# Reading an antibody interface on a PilZ domain protein

The target, a PilZ domain-containing protein from Oligoflexales: MSGQAVRRRYIRAAPDDNEYVQIDHKLEGDFTFSYAALVVEESPLGGCSIVCLDSVGLEKGSVCRMKVGHMAPLRSEIVWVKVLDEHVVRLGVKFLE

The starting antibody Fv: VH: QVQLVQSGAEVKKPGSSVKVSCEASGVTFGFNFISWVRQAPGQGLEWMGGIITEDDYTNYAQKFQGRVTITADGLTSTVYMELSRLRSEDTAVYFCARPPIRNVLLLFALDIWGQGTMVTVSA VL: DIQMTQSPSSLSASVGDRVTITCRASQSIGRILNWYQQKPGKAPSLLIFSATSLQSGVPSRFSGSGSGTDFTLTISSLQPEDFATYYCQQFLDGLFTFGQGTKVEIK

Predicted structure:
Amino acid sequence: MSGQAVRRRYIRAAPDDNEYVQIDHKLEGDFTFSYAALVVEESPLGGCSIVCLDSVGLEKGSVCRMKVGHMAPLRSEIVWVKVLDEHVVRLGVKFLE
Amino acid sequence: QVQLVQSGAEVKKPGSSVKVSCEASGVTFGFNFISWVRQAPGQGLEWMGGIITEDDYTNYAQKFQGRVTITADGLTSTVYMELSRLRSEDTAVYFCARPPIRNVLLLFALDIWGQGTMVTVSA
Amino acid sequence: DIQMTQSPSSLSASVGDRVTITCRASQSIGRILNWYQQKPGKAPSLLIFSATSLQSGVPSRFSGSGSGTDFTLTISSLQPEDFATYYCQQFLDGLFTFGQGTKVEIK
């Protein structure tokens, strides 16, 4: 998928095509919401990609917990980062559990 | 096209509680973080707390911890803010507000505001 | 705890003046810094999001700049409808904080 198609998806995607994840930068304790991001692609193999502001504080190799909708939080690793625009990044996420 | 409609003005005595409602339009895809912000007469804006309505996750400003409770009713698309042990300093207009439905750049901005609810606390 | 300090608390200006309002965070907040305009008796209106981006419908005379701890809202040529109170707002770790506000009054 080209970078242009990805930018169009996160800017113009229909409401029923998107969902958000809550992010907790802590790996322990009760889950606490510290950030949110837009899910732009899901993988049946246990991952996704998300779009957010570059202020999220996550880079390749970062581990955090992510909650998709009503699902229980999952330990998650950032496996790649792609800059889409000024201050906008796409993160590849692998769910570890 | 999301609108937030709040309950009407209230007059309360010190020591009592107030519960203000905020009803959202029925179509709320995306990030549903409803915030409560108050403003005393002649004063600035003060964030009190908020709720992610999908899972009832709440955060409260430290100043209001222990006095404020924010809840949601998914059946009526309504969020409530209850403030207890009222004092005269709690006299204010109380707003609910939220980000727009779809924009990653605005997830943490308060773009859509209710009309405000005046709460007066007097003996 | 994050403190948001606006400067000045109030100012008097004439139509056509360039107006600058600053907002300082007590620690780095990146670019999650928004600006609001509020007129008496009304709810606030979002002007600037992510420090520099204009909300739809906001006149181009409004601009935002800054990142980290220091942010500025500028009105390049003040108009009669711009007399209002302006607030900055940040988000960090699930919590919102407003600056104390800057009242812009007619001279």

The site centred on target strands carrying Y20, Q22, S34 to L38, V51 to L53 and K67, with loop residues such as F33 and H87 around them. Antibody residues carry H: for the heavy chain or L: for the light chain, numbered sequentially along each; unprefixed residues belong to the target. All structures and binding changes here are a model's predictions, not laboratory observations. Each step was compared with the current lead, initially the starting Fv.

## CDR-L3 and CDR-H3

Step 1, L:D93Y + L:G94V in CDR-L3, came out far behind in the prediction. L:D93 had rested on S34, and L:G94 had grazed F33 and S34. The variant could not be placed reliably. Added bulk or the loss of glycine's flexibility may have disturbed the loop, but the two mutations could not be separated.

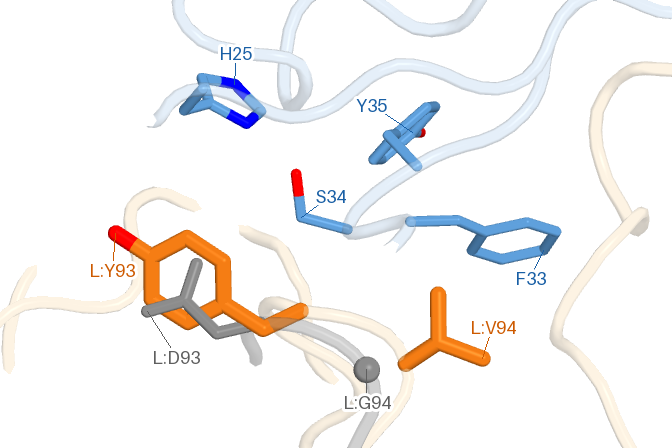
L:D93Y + L:G94V near target F33, S34 and Y35, with old side chains gray, new ones orange and target residues blue. Each close-up shows one of several predicted models, with close polar atoms joined by dashes; the discussion ignores those that don't recur across predictions.

In step 2, H:L107D in CDR-H3 sent computed binding sharply down. The leucine had lain against Y20, A36 and A37, and the variant found no dependable binding position. Burying a carboxylate against this largely nonpolar patch was probably costly.

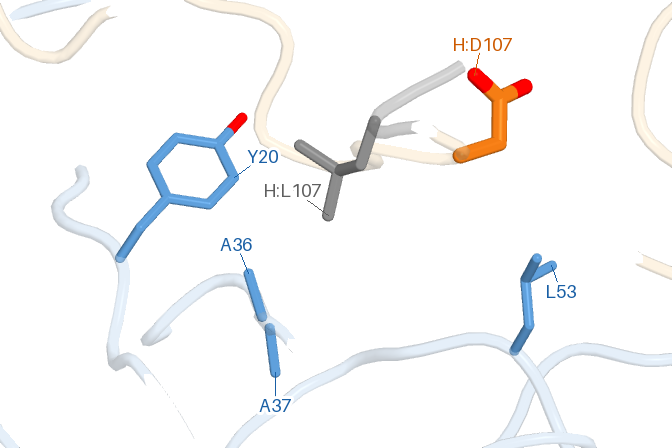
H:L107D laid onto the earlier pose, with target Y20, A36 and A37.

Step 3, H:V104T in the same loop, ranked far worse. Valine had contacted Y10, V51 and C52; with threonine, the placement was uncertain. The two have nearly the same shape, which suggests that the site tolerated a hydroxyl poorly in place of a methyl group.

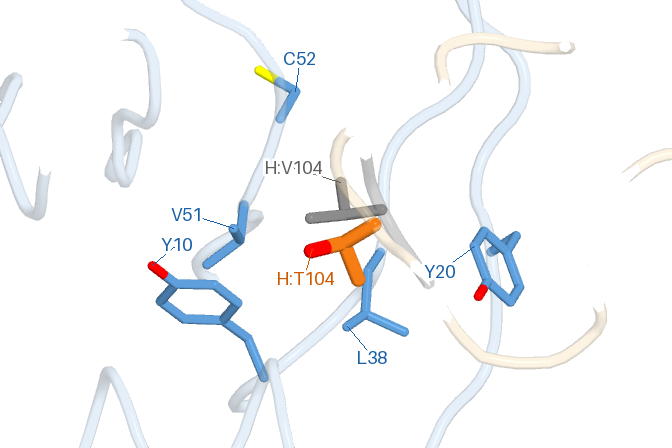
H:V104T laid onto the earlier pose, with target Y10, V51 and C52.

Step 4, H:R102K, also in CDR-H3, was predicted to stabilize the complex. Arginine had leaned on A14 and P15, whereas lysine kept the positive charge but made no lasting target contact. The contacts did not explain the gain. This variant became the current lead.

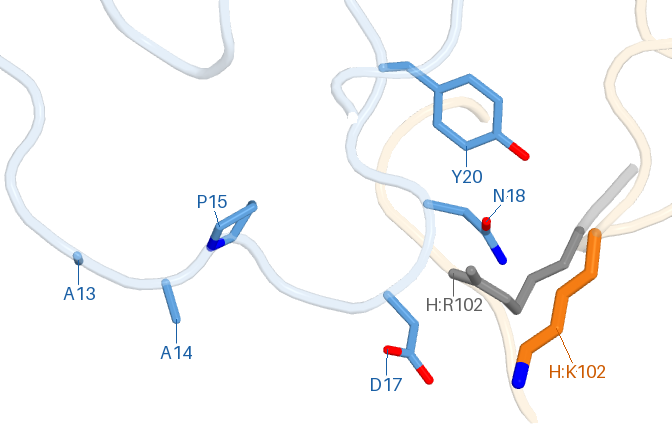
H:R102K beside target A14 and P15.

## CDR-H2 and the first CDR loops

With step 5, H:I52F + H:Y57L in CDR-H2, computed binding went up. H:F52 kept isoleucine's contacts with Q22 and F33 and also reached A36. H:Y57 had touched only F31 in the current lead, while H:L57 met Q22, F31 and F33. Elsewhere, H:N103 gained I11, H:F31 lost F33 and A36, and H:V104 lost L38. A ring at 52 beside a smaller, flexible side chain at 57 may have fitted better around target F33. Both mutations were kept.

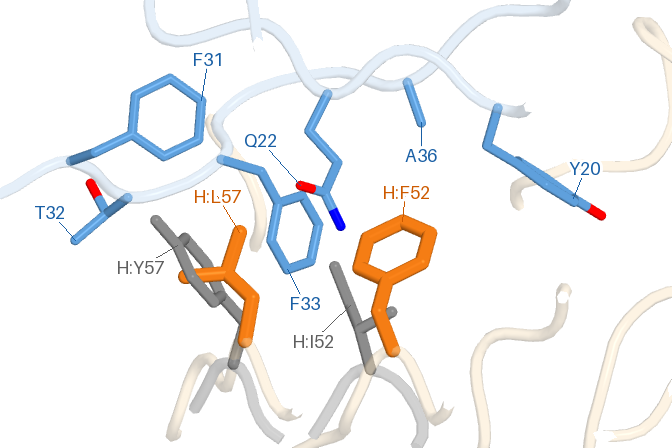
H:I52F + H:Y57L around target Q22, F31, F33 and A36.

Step 6, H:G30S + H:E54M + L:R31S, came out ahead in the prediction. In CDR-H1, neither residue at 30 engaged the target steadily. In CDR-H2, methionine gave up glutamate's hydrogen bond to H70 but lay against both G69 and H70, as a flexible nonpolar chain can. In CDR-L1, serine preserved the hydrogen bond to H87 without arginine's additional packing. CDR-H3 also gained contacts: H:V104 and H:L105 with V88, and H:L107 with L38. No single mutation could be credited, and all three entered the current lead.

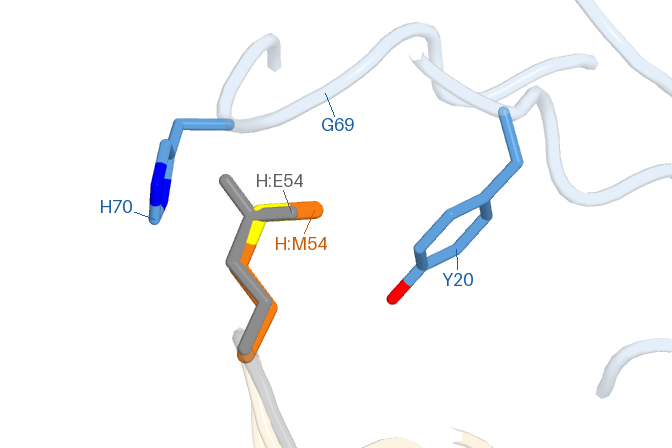
H:E54M beside target G69 and H70.

## The light-chain edge

Step 7, L:D93V, was predicted to destabilize the complex greatly. Aspartate had only brushed F33 and S34, and valine only brushed S34 and Y35. Such faint contacts did not account for the loss. Aspartate may instead have supported the shape or solvation of CDR-L3.

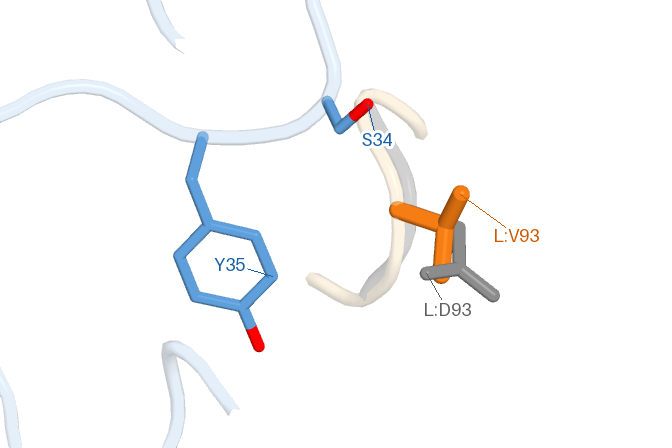
L:D93V near target S34 and Y35, with the old binder laid onto the new pose.

Step 8, L:G30L + L:D93V, ranked far worse. In CDR-L1, leucine reached D54 and S55, where glycine had made no steady contact, while L:V93 skimmed H25 and S34. H:V104 exchanged V88 for L38, and H:L107 exchanged L38 for A36. The new packing, on a polar loop, did not rescue a design carrying L:D93V.

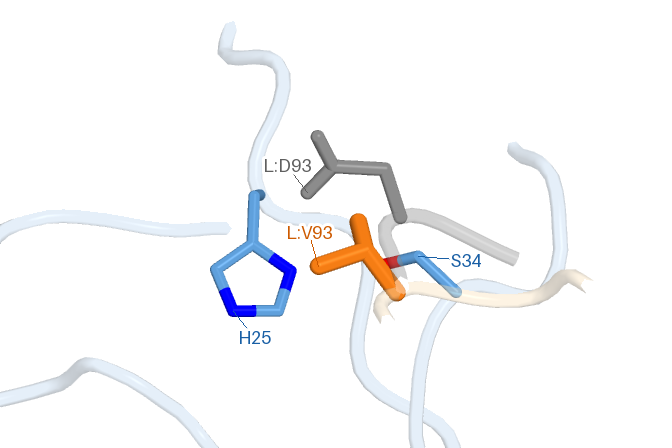
L:D93V near target H25 and S34.

## The heavy-chain loops across the target strands

Computed binding went down in step 9, H:F29M + H:L57F. Position 29 in CDR-H1 made no steady target contact in either form. Phenylalanine at 57 kept F31 and F33 but traded Q22 for T32, and H:K102 picked up P15. The rigid ring may have fitted less well than leucine, although an internal effect of H:F29M was also possible.

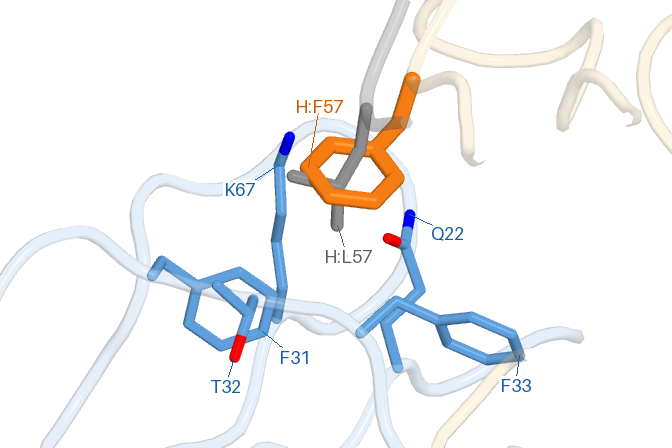
H:L57F with target Q22, F31, T32 and F33.

Step 10, H:S30L + H:D55E + H:L105A, fell far behind in the prediction, and no trustworthy pose emerged. H:S30 had been free of steady target contacts, but H:D55 in CDR-H2 had formed a hydrogen bond to Q22 and a salt bridge with K67, and H:L105 had covered V88. Glutamate's extra length could have misaligned those polar bonds, and alanine offered less nonpolar surface. Either was a plausible cause.

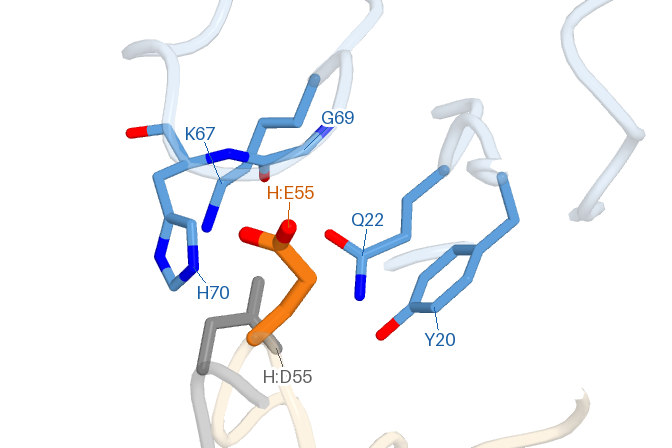
H:D55E laid onto the earlier pose, with target Q22 and K67.

Step 11, H:V104I + L:D93V, brought a steep drop in computed binding. Isoleucine touched L38 in place of valine's V51, C52 and V88, while L:V93 again sat loosely by S34 and Y35. H:L107 lost L38, and H:M54 gained D17. Because L:D93V had ranked far worse alone, this step said little about isoleucine.

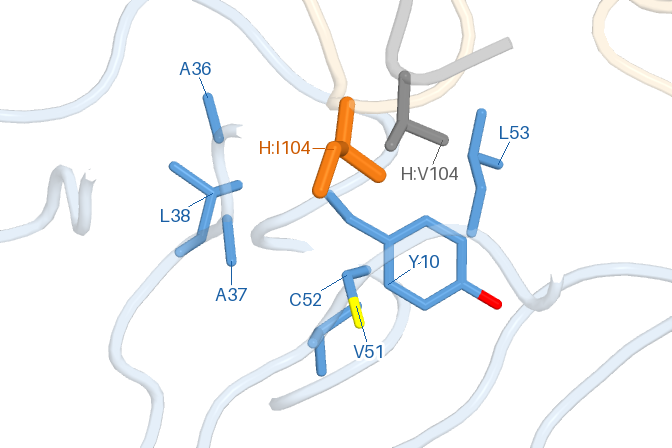
H:V104I with target L38, V51 and C52.

Step 12, H:L57F + H:V104I, was predicted to destabilize the complex substantially. H:F57 retained all of leucine's partners and added T32. H:I104 kept V51 and C52 but exchanged V88 for L38, while H:L107 moved from L38 to A36. In both isoleucine variants, then, position 104 took over L38 from H:L107, hinting that the extra carbon crowded the loop. Its effect was never isolated.

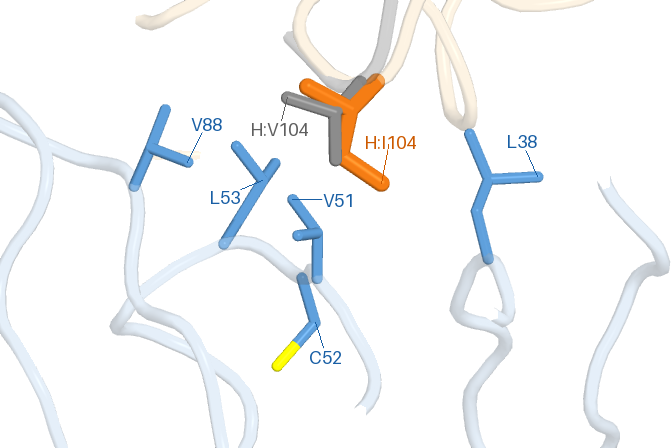
H:V104I among target L38, V51, C52 and V88.

Step 13, H:F52W + H:L57T, ranked about level with the current lead. Tryptophan held phenylalanine's contacts with Y20, Q22 and F33 and added A36. Threonine gave up leucine's packing but hydrogen-bonded to K67. H:K102 gained packing and a backbone hydrogen bond with Y20, while H:L107 lost L38. Gains and losses may have cancelled, and the current lead stayed.

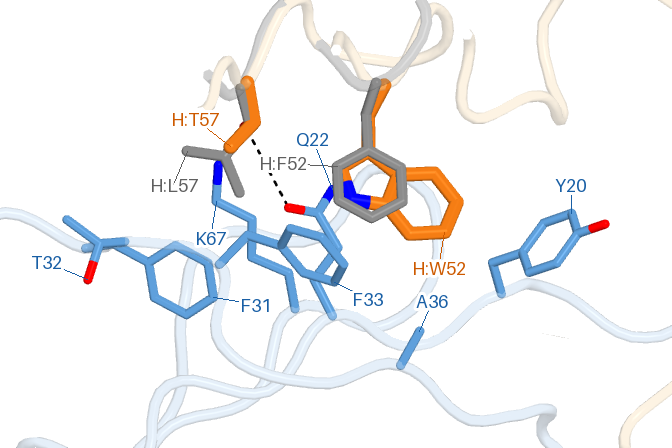
H:F52W + H:L57T with target Y20, Q22, F33, A36 and K67.

Step 14, H:L57F + H:K102R, came out behind in the prediction. The restored arginine formed a salt bridge with E19, where lysine had no steady partner. H:F57 exchanged Q22 for T32, and H:F33 lost target F33. The result agreed with step 4 and the other H:L57F variants: a new salt bridge did not guarantee a better ranking.

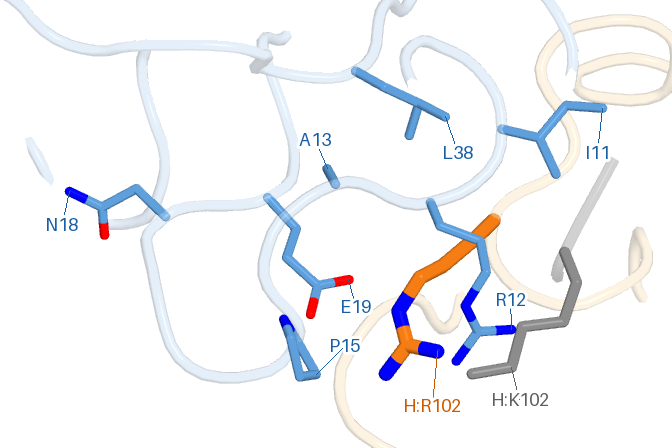
H:K102R near target P15, N18 and E19.

In step 15, H:F33G + H:N59S, computed binding fell a long way. H:F33 in CDR-H1 and H:N59 in CDR-H2 had both pressed against target F33, and the asparagine had also hydrogen-bonded to its backbone. Neither replacement held a target contact. H:L57 lost Q22 and H:V104 lost V88, although H:M54 gained D17 and H:L107 gained A36. Shortening both side chains probably left target F33 poorly enclosed.

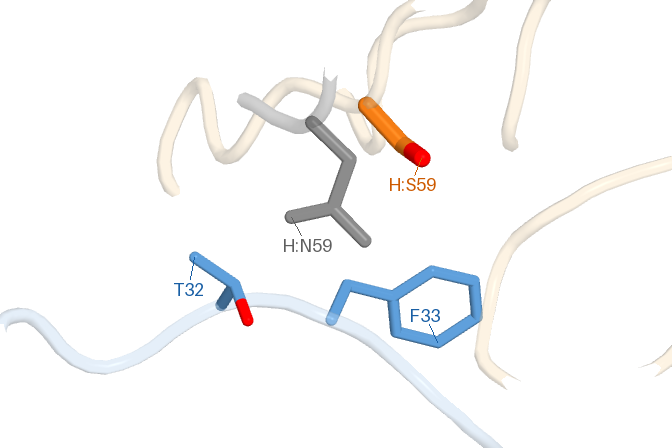
H:N59S beside target T32 and F33.

Step 16, H:D55R + H:L107F, ranked far worse and gave no reliable pose. Arginine put a positive charge where aspartate had paired with K67 and bonded to Q22. Phenylalanine put a larger ring where leucine had met L38. Repulsion, crowding or both may have been responsible.

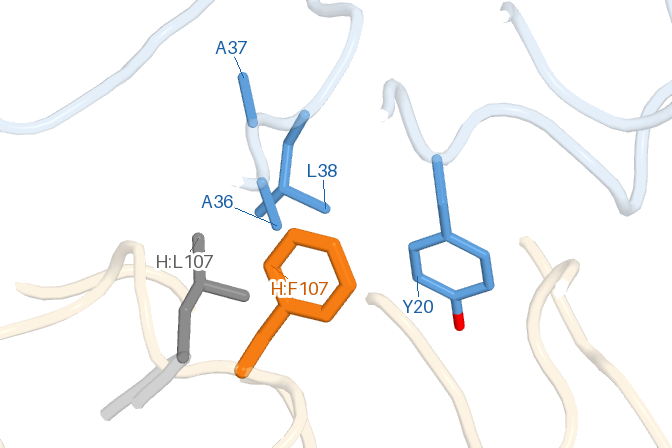
H:L107F laid onto the earlier pose, with target Y20, A36, A37 and L38.

## The whole interface

The best design was the lead from step 6, carrying H:G30S + H:I52F + H:E54M + H:Y57L + H:R102K + L:R31S. It ranked far better than the start, with moderate confidence in its predicted interface.

Its sequence: VH: QVQLVQSGAEVKKPGSSVKVSCEASGVTFSFNFISWVRQAPGQGLEWMGGIFTMDDLTNYAQKFQGRVTITADGLTSTVYMELSRLRSEDTAVYFCARPPIKNVLLLFALDIWGQGTMVTVSA VL: DIQMTQSPSSLSASVGDRVTITCRASQSIGSILNWYQQKPGKAPSLLIFSATSLQSGVPSRFSGSGSGTDFTLTISSLQPEDFATYYCQQFLDGLFTFGQGTKVEIK

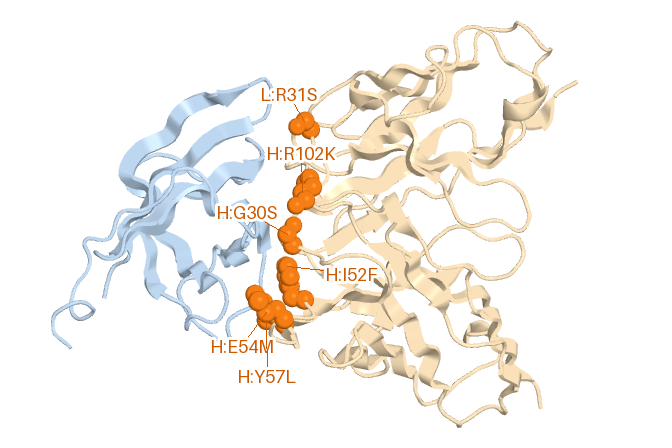
The final complex, with the target pale blue, the binder pale orange and side chains that differ from the start as orange spheres.

The predictions favored enclosing target F33 with H:F33, H:F52, H:L57, H:N59 and L:F91, including the asparagine's bond to the target backbone. An aromatic at H:52 paired well with leucine at H:57, and tryptophan with threonine ranked similarly. In CDR-H3, they favored nonpolar side chains of matched size: H:V104 on V51, C52 and V88, H:L105 on V88, and H:L107 on L38, with H:F108 covering Y35, A36 and L53.

Around this core, the preferred design had a short acid at H:55 for Q22 and K67, methionine at H:54 against G69 and H70, and serine at L:31 bonded to H87. Lysine outranked arginine at H:102. CDR-L3 kept L:D93 and L:G94, whose backbone bonded to that of S34.

The clearest things to avoid, each tested alone, were threonine at H:104, aspartate at H:107 and valine at L:93. Combined mutations also argued, less directly, against phenylalanine at H:57, larger side chains at H:104 or H:107, replacing H:D55, and trimming the side chains around target F33.